# Variants of a minibinder against ADP-dependent (S)-NAD(P)H-hydrate dehydratase

The target was ADP-dependent (S)-NAD(P)H-hydrate dehydratase from Betaproteobacteria.

Target sequence: MPYHEQVELLTEAQCRSYSLKRQHDSHKGSYGDVLIVGGSPGIQGAALLAARAALFSGAGRVHIGFMSDFAGCDLHHPELMCRLAQQSDFHNACVVIGPGLGRDDSARHFVHLALSQSSKLVLDADALNLMAQDSASQAACRNRSLQGWQTIITPHPLEAARLLACSTEEIQDNRVQAARALASKLHTVALLKGAGSIIATPELTCLINSSGNAGLATAGTGDVLAGLCGALLAQRTAIQAASLACYLHGAAADDLVAHGVGPIGISASEFIPAIRTRLNALNSLAH

Starting binder sequence: SLYEELKRAMQVLIQYFKAEQFMKELLEFVKKNKDLTVDEFMKELEKLAEAKGGEDASNFEVVMAILKQLKKDGMTGSEGIHMLLEVVEEVLQ

Structure prediction before any mutation:
């Protein structure tokens, strides 16, 4: 019944519980490996931002599958393992697909590959745009829930409008309903971006995040959020990862402003150390 | 703190749900009902939402989420509504 659906605030206490680090894991894939798929020519920085966010947010190993030729490695972060997407292993990592992906046939192929092979998946940016125009990929996304696989989508309002086949105005006029519709349509956790981001599940959970400020409008912060989601999803459920990522992303922006950084002049890369600091503060336990 | 979390949720309403007029109406509603328990206040708020015929539905859902959080934190009497009043007044000024 629509009037019985619950909307709750996402609180720091909930996020603290989601931030607790697992101490033991019997699974081989539990090292928390993340694969970023994206980075087309001219926008490879989007994939690098997502990968750096994942690296600094607790991922074990971070791989990048670039859509085309790349410089070989990130000279400032040589820990990032770079190769072409066609040479990348989709089975044994949490996959983040979208940052700088592009929309060509190769991009569409990798979206289908990610949907069919990765048990933990984040879809962002052009991965969502491609899925919006492809009923087969939408069906593949829904079928992931039947396998118990964890999936997060991170649409901004225009991407949400495309997925729901409606206008951006309709999304913004009732963002709670839009987030619920996304989660129901695709059988996934949906993180509808914007100030006051909303996390919705098909099971009627709906959380409103209130952390963040105008600095989040800076170009590239969405790529940071996608990578953060991936790092957290590698060791958590989709709702825990999306909720914690959303909170940390906004809280990092708030922490930066509190220390005199921004909102004017913040770069997306400056959020990454602030996210790390906040995550460790939440995960910090009695001595 | 709980107060700061509620303040931020109300700021989201004003800035991003285009709810400034709703917040002004909410302020008057809270003043009128400030001596109710949280449960009693929620019942009166549901009556207001029904009278609006679905108008401002997301805004009412946010306020209901705030009231549920007050209850979760043990503020079930009129002291919870007084905190809500303080938050709404601060955010509108």
């Amino acid at each position: 019944m629509p009037y019985h659906e619950q909307v709750e605030l996402l609180t720091e206490a909930q996020c603290r519980s989601y931030s607790l680090k697992r101490q033991h894991d019997s699974h081989k894939g539990s090292y928390g490996d993340v694969l970023i798929v994206g980075g087309s020519p001219g926008i490879q920085g989007a994939a690098l931002l997502a990968a750096r966010a994942a690296l600094f947010s607790g991922a074990g190993r971070v791989h990048i599958g670039f859509m085309s030729d790349f410089a070989g490695c990130d000279l400032h972060h040589p820990e990032l393992m770079c190769r072409l997407a066609q040479q990348s292993d989709f089975h044994n990592a949490c996959v983040v697909i979208g940052p700088g992906l592009g929309r060509d046939d190769s991009a569409r192929h990798f979206v289908h590959l990610a949907l069919s092979q990765s048990s933990k998946l984040v879809l962002d940016a052009d991965a969502l745009n491609l899925m919006a125009q492809d009923s087969a990929s939408q069906a593949a996304c829904r079928n992931r829930s039947l396998q118990g696989w964890q999936t997060i989508i991170t649409p901004h309002p225009l991407e949400a409008a495309r997925l729901l086949a409606c206008s951006t105005e309709e999304i913004q006029d009732n963002r709670v309903q839009a987030a619920r519709a996304l989660a129901s349509k695709l059988h996934t956790v949906a993180l509808l971006k914007g100030a006051g981001s909303i996390i919705a599940t098909p099971e009627l959970t709906c959380l409103i995040n209130s952390s963040g400020n105008a600095g989040l409008a800076t170009a590239g912060t969405g790529d940071v959020l996608a990578g953060l989601c991936g790092a957290l999803l590698a060791q958590r459920t989709a709702i825990q990862a999306a909720s914690l990522a959303c909170y940390l992303h906004g809280a990092a922006a708030d922490d930066l402003v509190a220390h005199g950084v921004g909102p004017i002049g913040i770069s997306a890369s400056e959020f990454i150390p602030a996210i790390r600091t906040r995550l460790n503060a939440l995960n910090s336990l009695a001595h | 703190s709980l107060y700061e979390e509620l303040k931020r949720a109300m700021q989201v309403l004003i800035q991003y749900f285009k709810a400034e007029q709703f917040m002004k109406e909410l302020l008057e509603f809270v003043k009128k009902n400030k001596d109710l328990t949280v449960d009693e206040f929620m019942k009166e708020l549901e009556k207001l939402a029904e009278a609006k015929g679905g108008e401002d539905a997301s805004n009412f859902e946010v306020v209901m989420a705030i009231l549920k959080q007050l209850k979760k934190d043990g503020m079930t009497g009129s002291e919870g509504i007084h905190m809500l009043l303080e938050v709404v007044e601060e955010v509108l000024q």

All structures and outcomes described here were predicted computationally, and none was verified by experiment.

## A65->I

The starting binder served as the first reference, the best design so far. Its A65, in helix 4, rested against target V7, E8 and L9. With A65->I, predicted affinity fell sharply. The variant could not be placed reliably on the target, probably because branched isoleucine needed more room than the target strand allowed. The reference was unchanged.

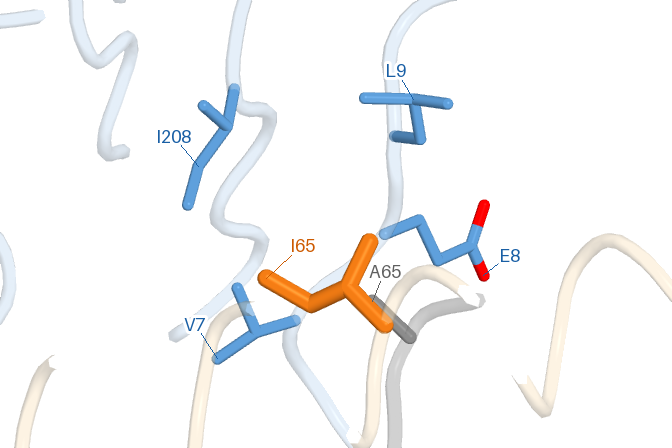
A65->I beside target V7, E8, L9 and I208, with the old side chain gray, the new one orange and target residues blue. Here and below, any dashes link polar atoms that lie close in one sampled model; only those that persist from model to model count as bonds in the text.

## E5->S + A65->M

Binder E5, in helix 1, touched target T11 and became serine, while A65, against target V7 to L9, became methionine. The pair was predicted to weaken binding greatly and was dropped. No dependable bound arrangement emerged. The serine may have contributed, but the result suggested that even a flexible side chain could overfill position 65.

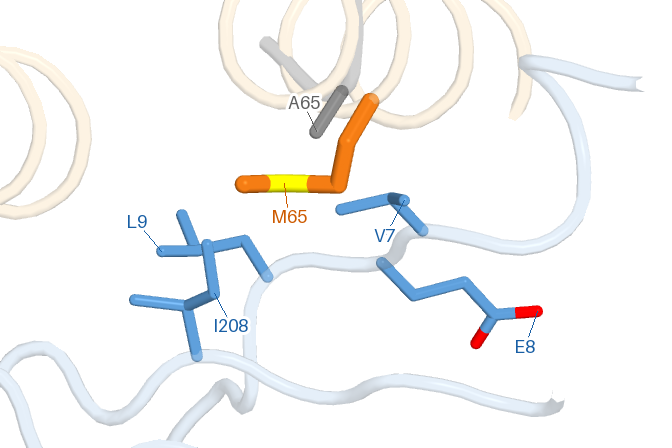
A65->M with target V7, E8, L9 and I208.

## R8->T + S58->I

Binder R8, in helix 1, hydrogen-bonded to the backbone of target S210 and G212 and formed a salt bridge with D254. Binder S58, in helix 4, hydrogen-bonded to target N174. Predicted affinity fell steeply with R8->T + S58->I, and the reference stayed. The binder's placement became uncertain. Threonine lacks arginine's reach and isoleucine lacks serine's hydroxyl, so either mutation could have been responsible.

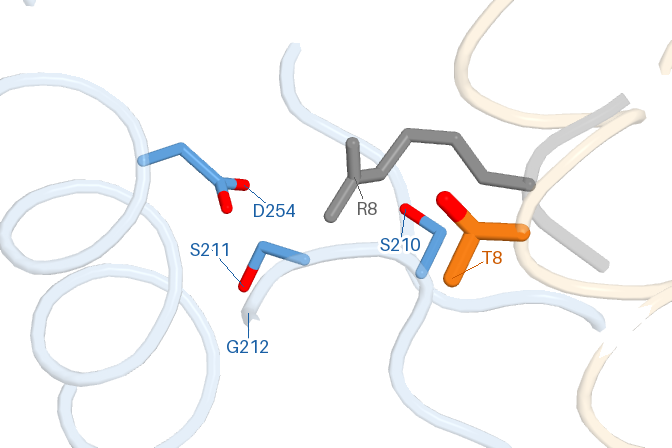
R8->T with target S210, S211, G212 and D254.

## A9->G

In helix 1, binder A9 leaned on target L9. A9->G was predicted to weaken binding and was not kept. The complex was too uncertain to show new contacts. Glycine removes the methyl group and tends to loosen helices, and both effects may have mattered.

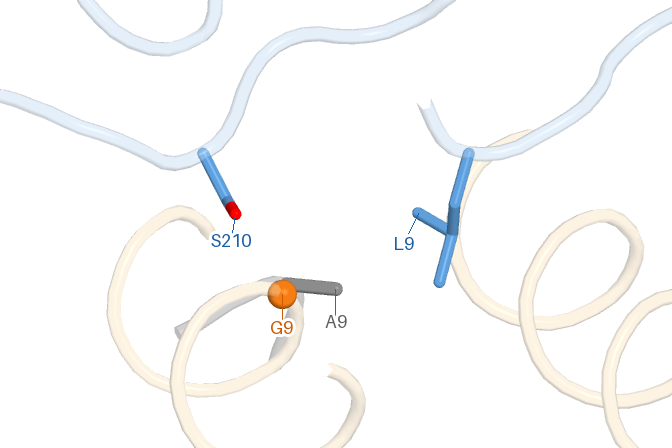
A9->G with target L9 and S210.

## K68->V

Binder K68, in helix 4, only grazed target Q6 and V7. K68->V left predicted affinity about level. Valine met target E5, and binder Y16 gained hydrogen bonds to the backbone of target G212 and N213. These added contacts brought no evident benefit, so the reference kept its lysine.

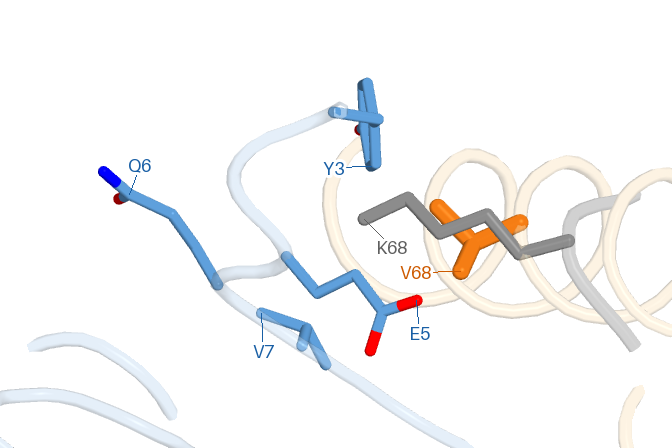
K68->V with target Y3, E5, Q6 and V7.

## T37->S + M64->F

Neither binder T37, in a loop, nor M64, in helix 4, touched the target consistently. Predicted affinity rose with T37->S + M64->F, and this variant became the reference. F64 lay against target Y3 and H4, while S37 still had no stable partner. Binder Y16 also gained hydrogen bonds to target Q172 and R175 and packed against the latter. An aromatic ring meeting two target rings was the likeliest explanation, although the mutations were not tested separately.

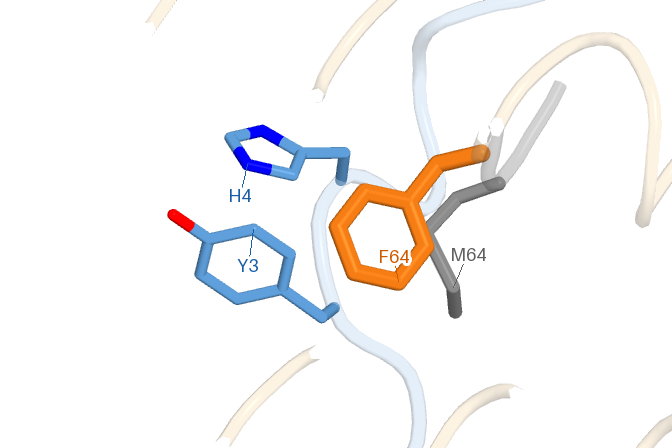
M64->F with target Y3 and H4.

## A9->I + E61->D

Binder A9 touched target L9, and binder E61, in helix 4, contacted target V7 and V176 and formed a salt bridge with R180. A9->I + E61->D was predicted to leave binding much the same, so the reference stood. I9 reached target L9 and S210, while D61 touched Y3, V7 and V176 without the salt bridge. Binder R8 and S58 gained hydrogen bonds to the target backbone, but Y16 let go of target Q172 and R175. Gains and losses may have cancelled.

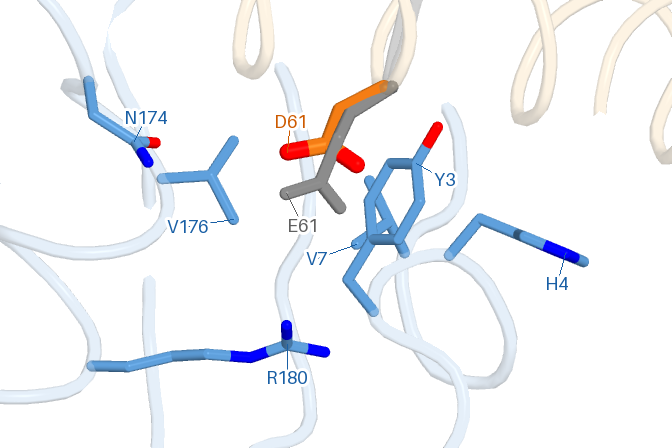
E61->D with target Y3, H4, V7, N174, V176 and R180.

## V62->L + I66->F

Binder V62 and I66, both in helix 4, sat against target I208 and L9, respectively. When they became leucine and phenylalanine, predicted affinity fell, and neither was retained. L62 still met I208, but F66 only brushed L9. Binder E5 gained a hydrogen bond to the backbone of target E12, whereas binder Y16, S58 and E61 lost polar links to target Q172, N174 and R180. The larger side chains may have shifted how the helix sat.

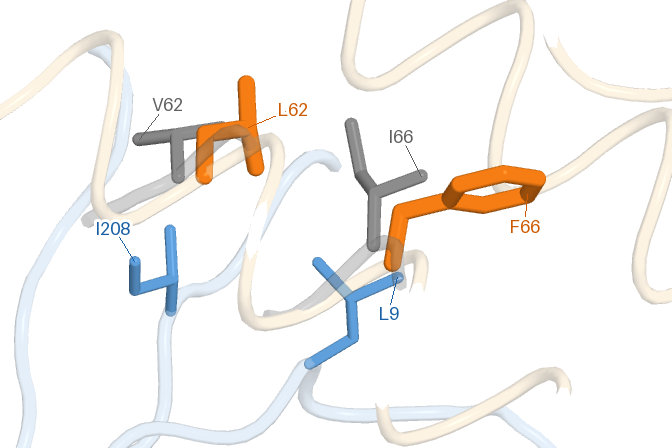
V62->L + I66->F with target L9 and I208.

## E46->K + Q69->V

Binder E46, in helix 3, had no lasting target contact, while Q69, in helix 4, touched target L9 and T11. E46->K + Q69->V was predicted to weaken binding and was set aside. V69 kept both contacts, and K46 formed no stable one. Again binder E5 bonded to the backbone of target E12, and binder Y16 lost its bond to target Q172. These small changes did not clearly explain the decline.

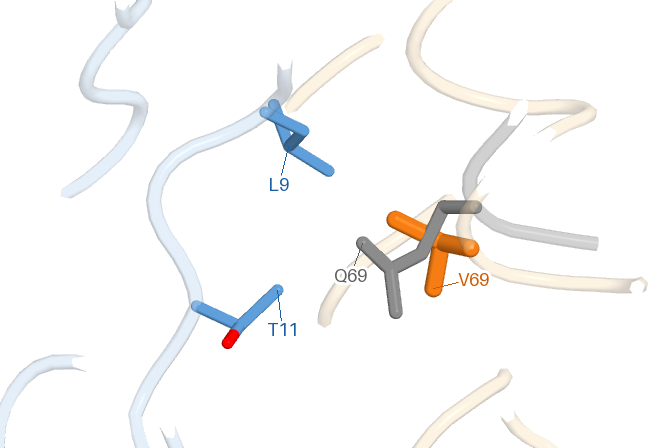
Q69->V with target L9 and T11.

## E5->F + Y16->W

In the reference, binder E5 skimmed target T11, E12 and S210. Binder Y16, in the loop after helix 1, hydrogen-bonded to target Q172 and R175 and rested on R175 and A195. With E5->F + Y16->W, predicted affinity rose substantially, making this the new reference.

F5 packed against target L9 and T11. W16 lay against target R175 and I198 and hydrogen-bonded to the backbone of A195. Binder R8 gained hydrogen bonds to the backbone of target S210 and G212, and binder Q15 reached A195, although binder I66 and Q69 left L9. Phenylalanine probably covered the leucine better than charged glutamate could, while tryptophan offered both a broad nonpolar face and a hydrogen-bond donor. Their separate shares remained unknown.

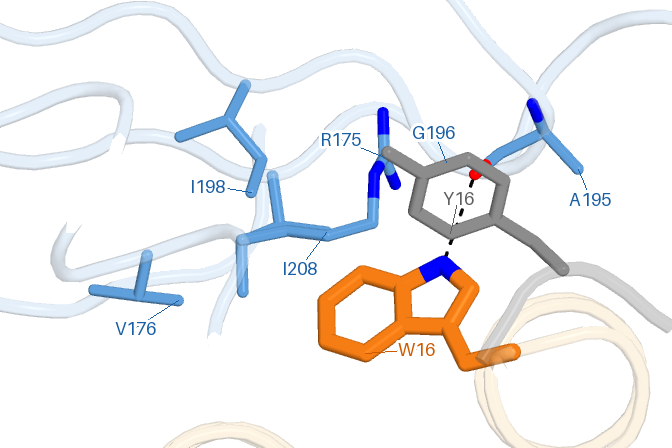
Y16->W, with the old binder laid onto the new pose, beside target R175, V176, A195, G196, I198 and I208.

## F64->I + A65->W

Binder F64 touched target Y3, and neighbouring A65 faced target V7, E8 and L9. F64->I + A65->W was predicted to weaken binding severely and was discarded. No trustworthy complex was obtained. Losing the ring at 64 may have hurt, but crowding at 65 would fit the isoleucine and methionine variants at that position too.

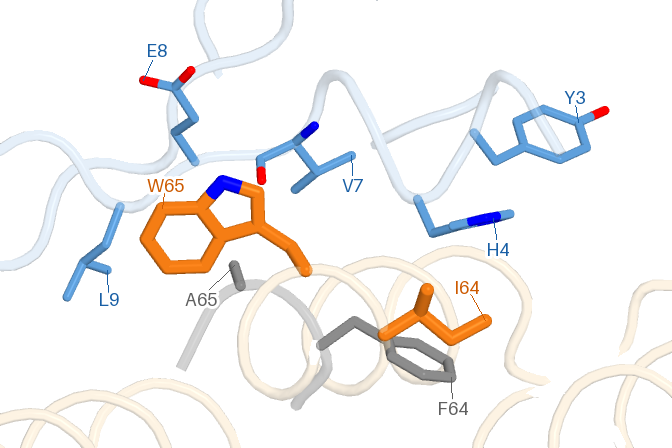
F64->I + A65->W with target Y3, H4, V7, E8 and L9.

## A57->W + F64->H

Binder A57, in helix 4, hydrogen-bonded through its backbone to target Y3, which binder F64 also touched. Predicted affinity hardly moved with A57->W + F64->H, and the reference remained. W57 packed against Y3 in place of the hydrogen bond, and H64 met target Y3 and H4. Histidine's ring could apparently stand in for phenylalanine, at least alongside W57.

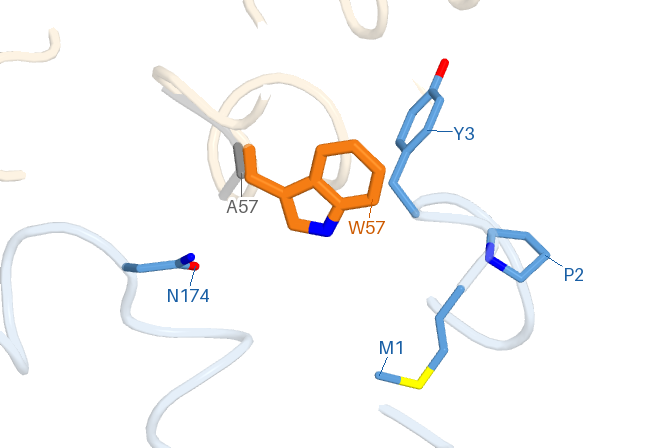
A57->W with target M1, P2, Y3 and N174.

## N59->K

Binder N59, in helix 4, made no consistent contact with the target. N59->K was predicted to strengthen binding and entered the reference. Lysine came only into glancing contact with target D173. Opposite charges attract without tight packing, so electrostatics was a plausible reason even though no salt bridge appeared.

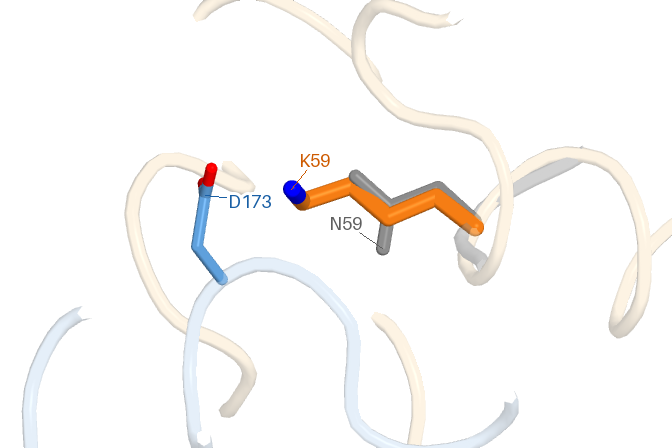
N59->K with target D173.

## I14->A + E61->D

Binder I14, in helix 1, lacked a regular target partner. Binder E61 now touched target Y3, H4 and V7 and formed its salt bridge with R180. Predicted affinity rose with I14->A + E61->D, and both were carried forward. A14 stayed out of regular contact, while D61 lay against target V7 and V176 without the salt bridge. The contacts offered no clear explanation. Because E61->D had brought no gain alongside A9->I, the benefit may have depended on A14 or on the mutations adopted since.

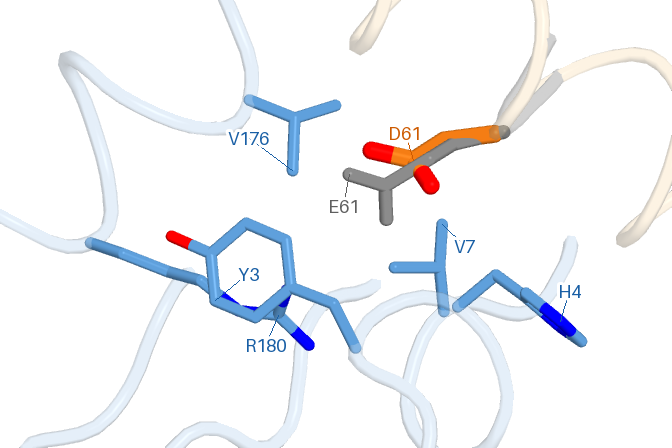
E61->D with target Y3, H4, V7, V176 and R180.

## R8->E + K72->R

Binder R8 bonded to the backbone of target S210 and G212 and paired with D254. Binder K72, in helix 4, formed a salt bridge with target E8. R8->E + K72->R was predicted to make little difference to binding and was not adopted. The new glutamate only grazed S210, while R72 kept the bridge to target E8 and binder K68 added another. That addition may have offset the loss, or R8's bonds may have mattered less than they appeared to.

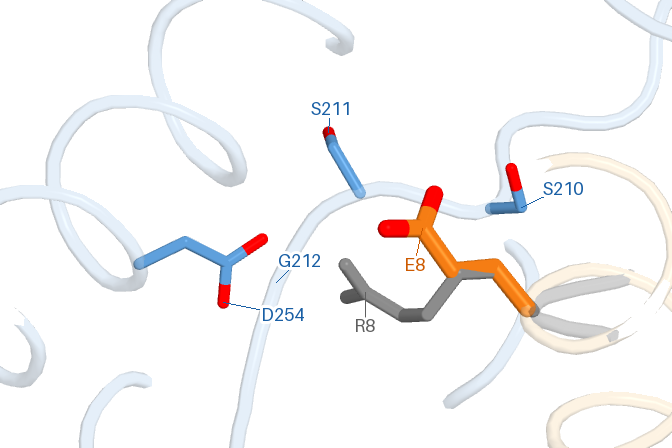
R8->E with target S210, S211, G212 and D254.

## The final design

The best design combined E5->F + I14->A + Y16->W + T37->S + N59->K + E61->D + M64->F. Its predicted affinity was far above that of the starting binder, and its interface was modelled with confidence.

Final binder sequence: SLYEFLKRAMQVLAQWFKAEQFMKELLEFVKKNKDLSVDEFMKELEKLAEAKGGEDASKFDVVFAILKQLKKDGMTGSEGIHMLLEVVEEVLQ

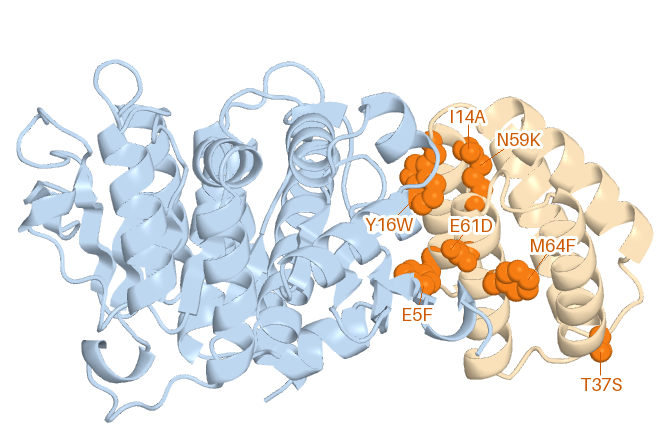
The whole final complex, with the target pale blue, the binder pale orange and side chains that differ from the start as orange spheres.

## What the predictions favored for this target

Binder helices 1 and 4 and the loop after helix 1 carried most of the interface. The predictions favored aromatic binder residues at three sites: F5 against target L9 and T11, W16 against R175 and I198, and F64 by Y3 and H4. Each came in a paired change, so none earned sole credit. Binder V12 added packing against target G196 and S210, and binder F17 against E169, Q172 and D173.

Among polar residues, binder K59 near target D173 had the clearest support. The best design also kept a small hydroxyl side chain at 58, aspartate at 61 and a positive charge at 72 facing target E8. Salt bridges to target R180 and D254 appeared dispensable in some combinations.

Above all, the predictions favored alanine at binder position 65, against the target strand: predicted affinity fell sharply in every variant that enlarged it. They also argued against glycine at 9, enlarging 62 and 66 together, and the pairs R8->T + S58->I and E46->K + Q69->V.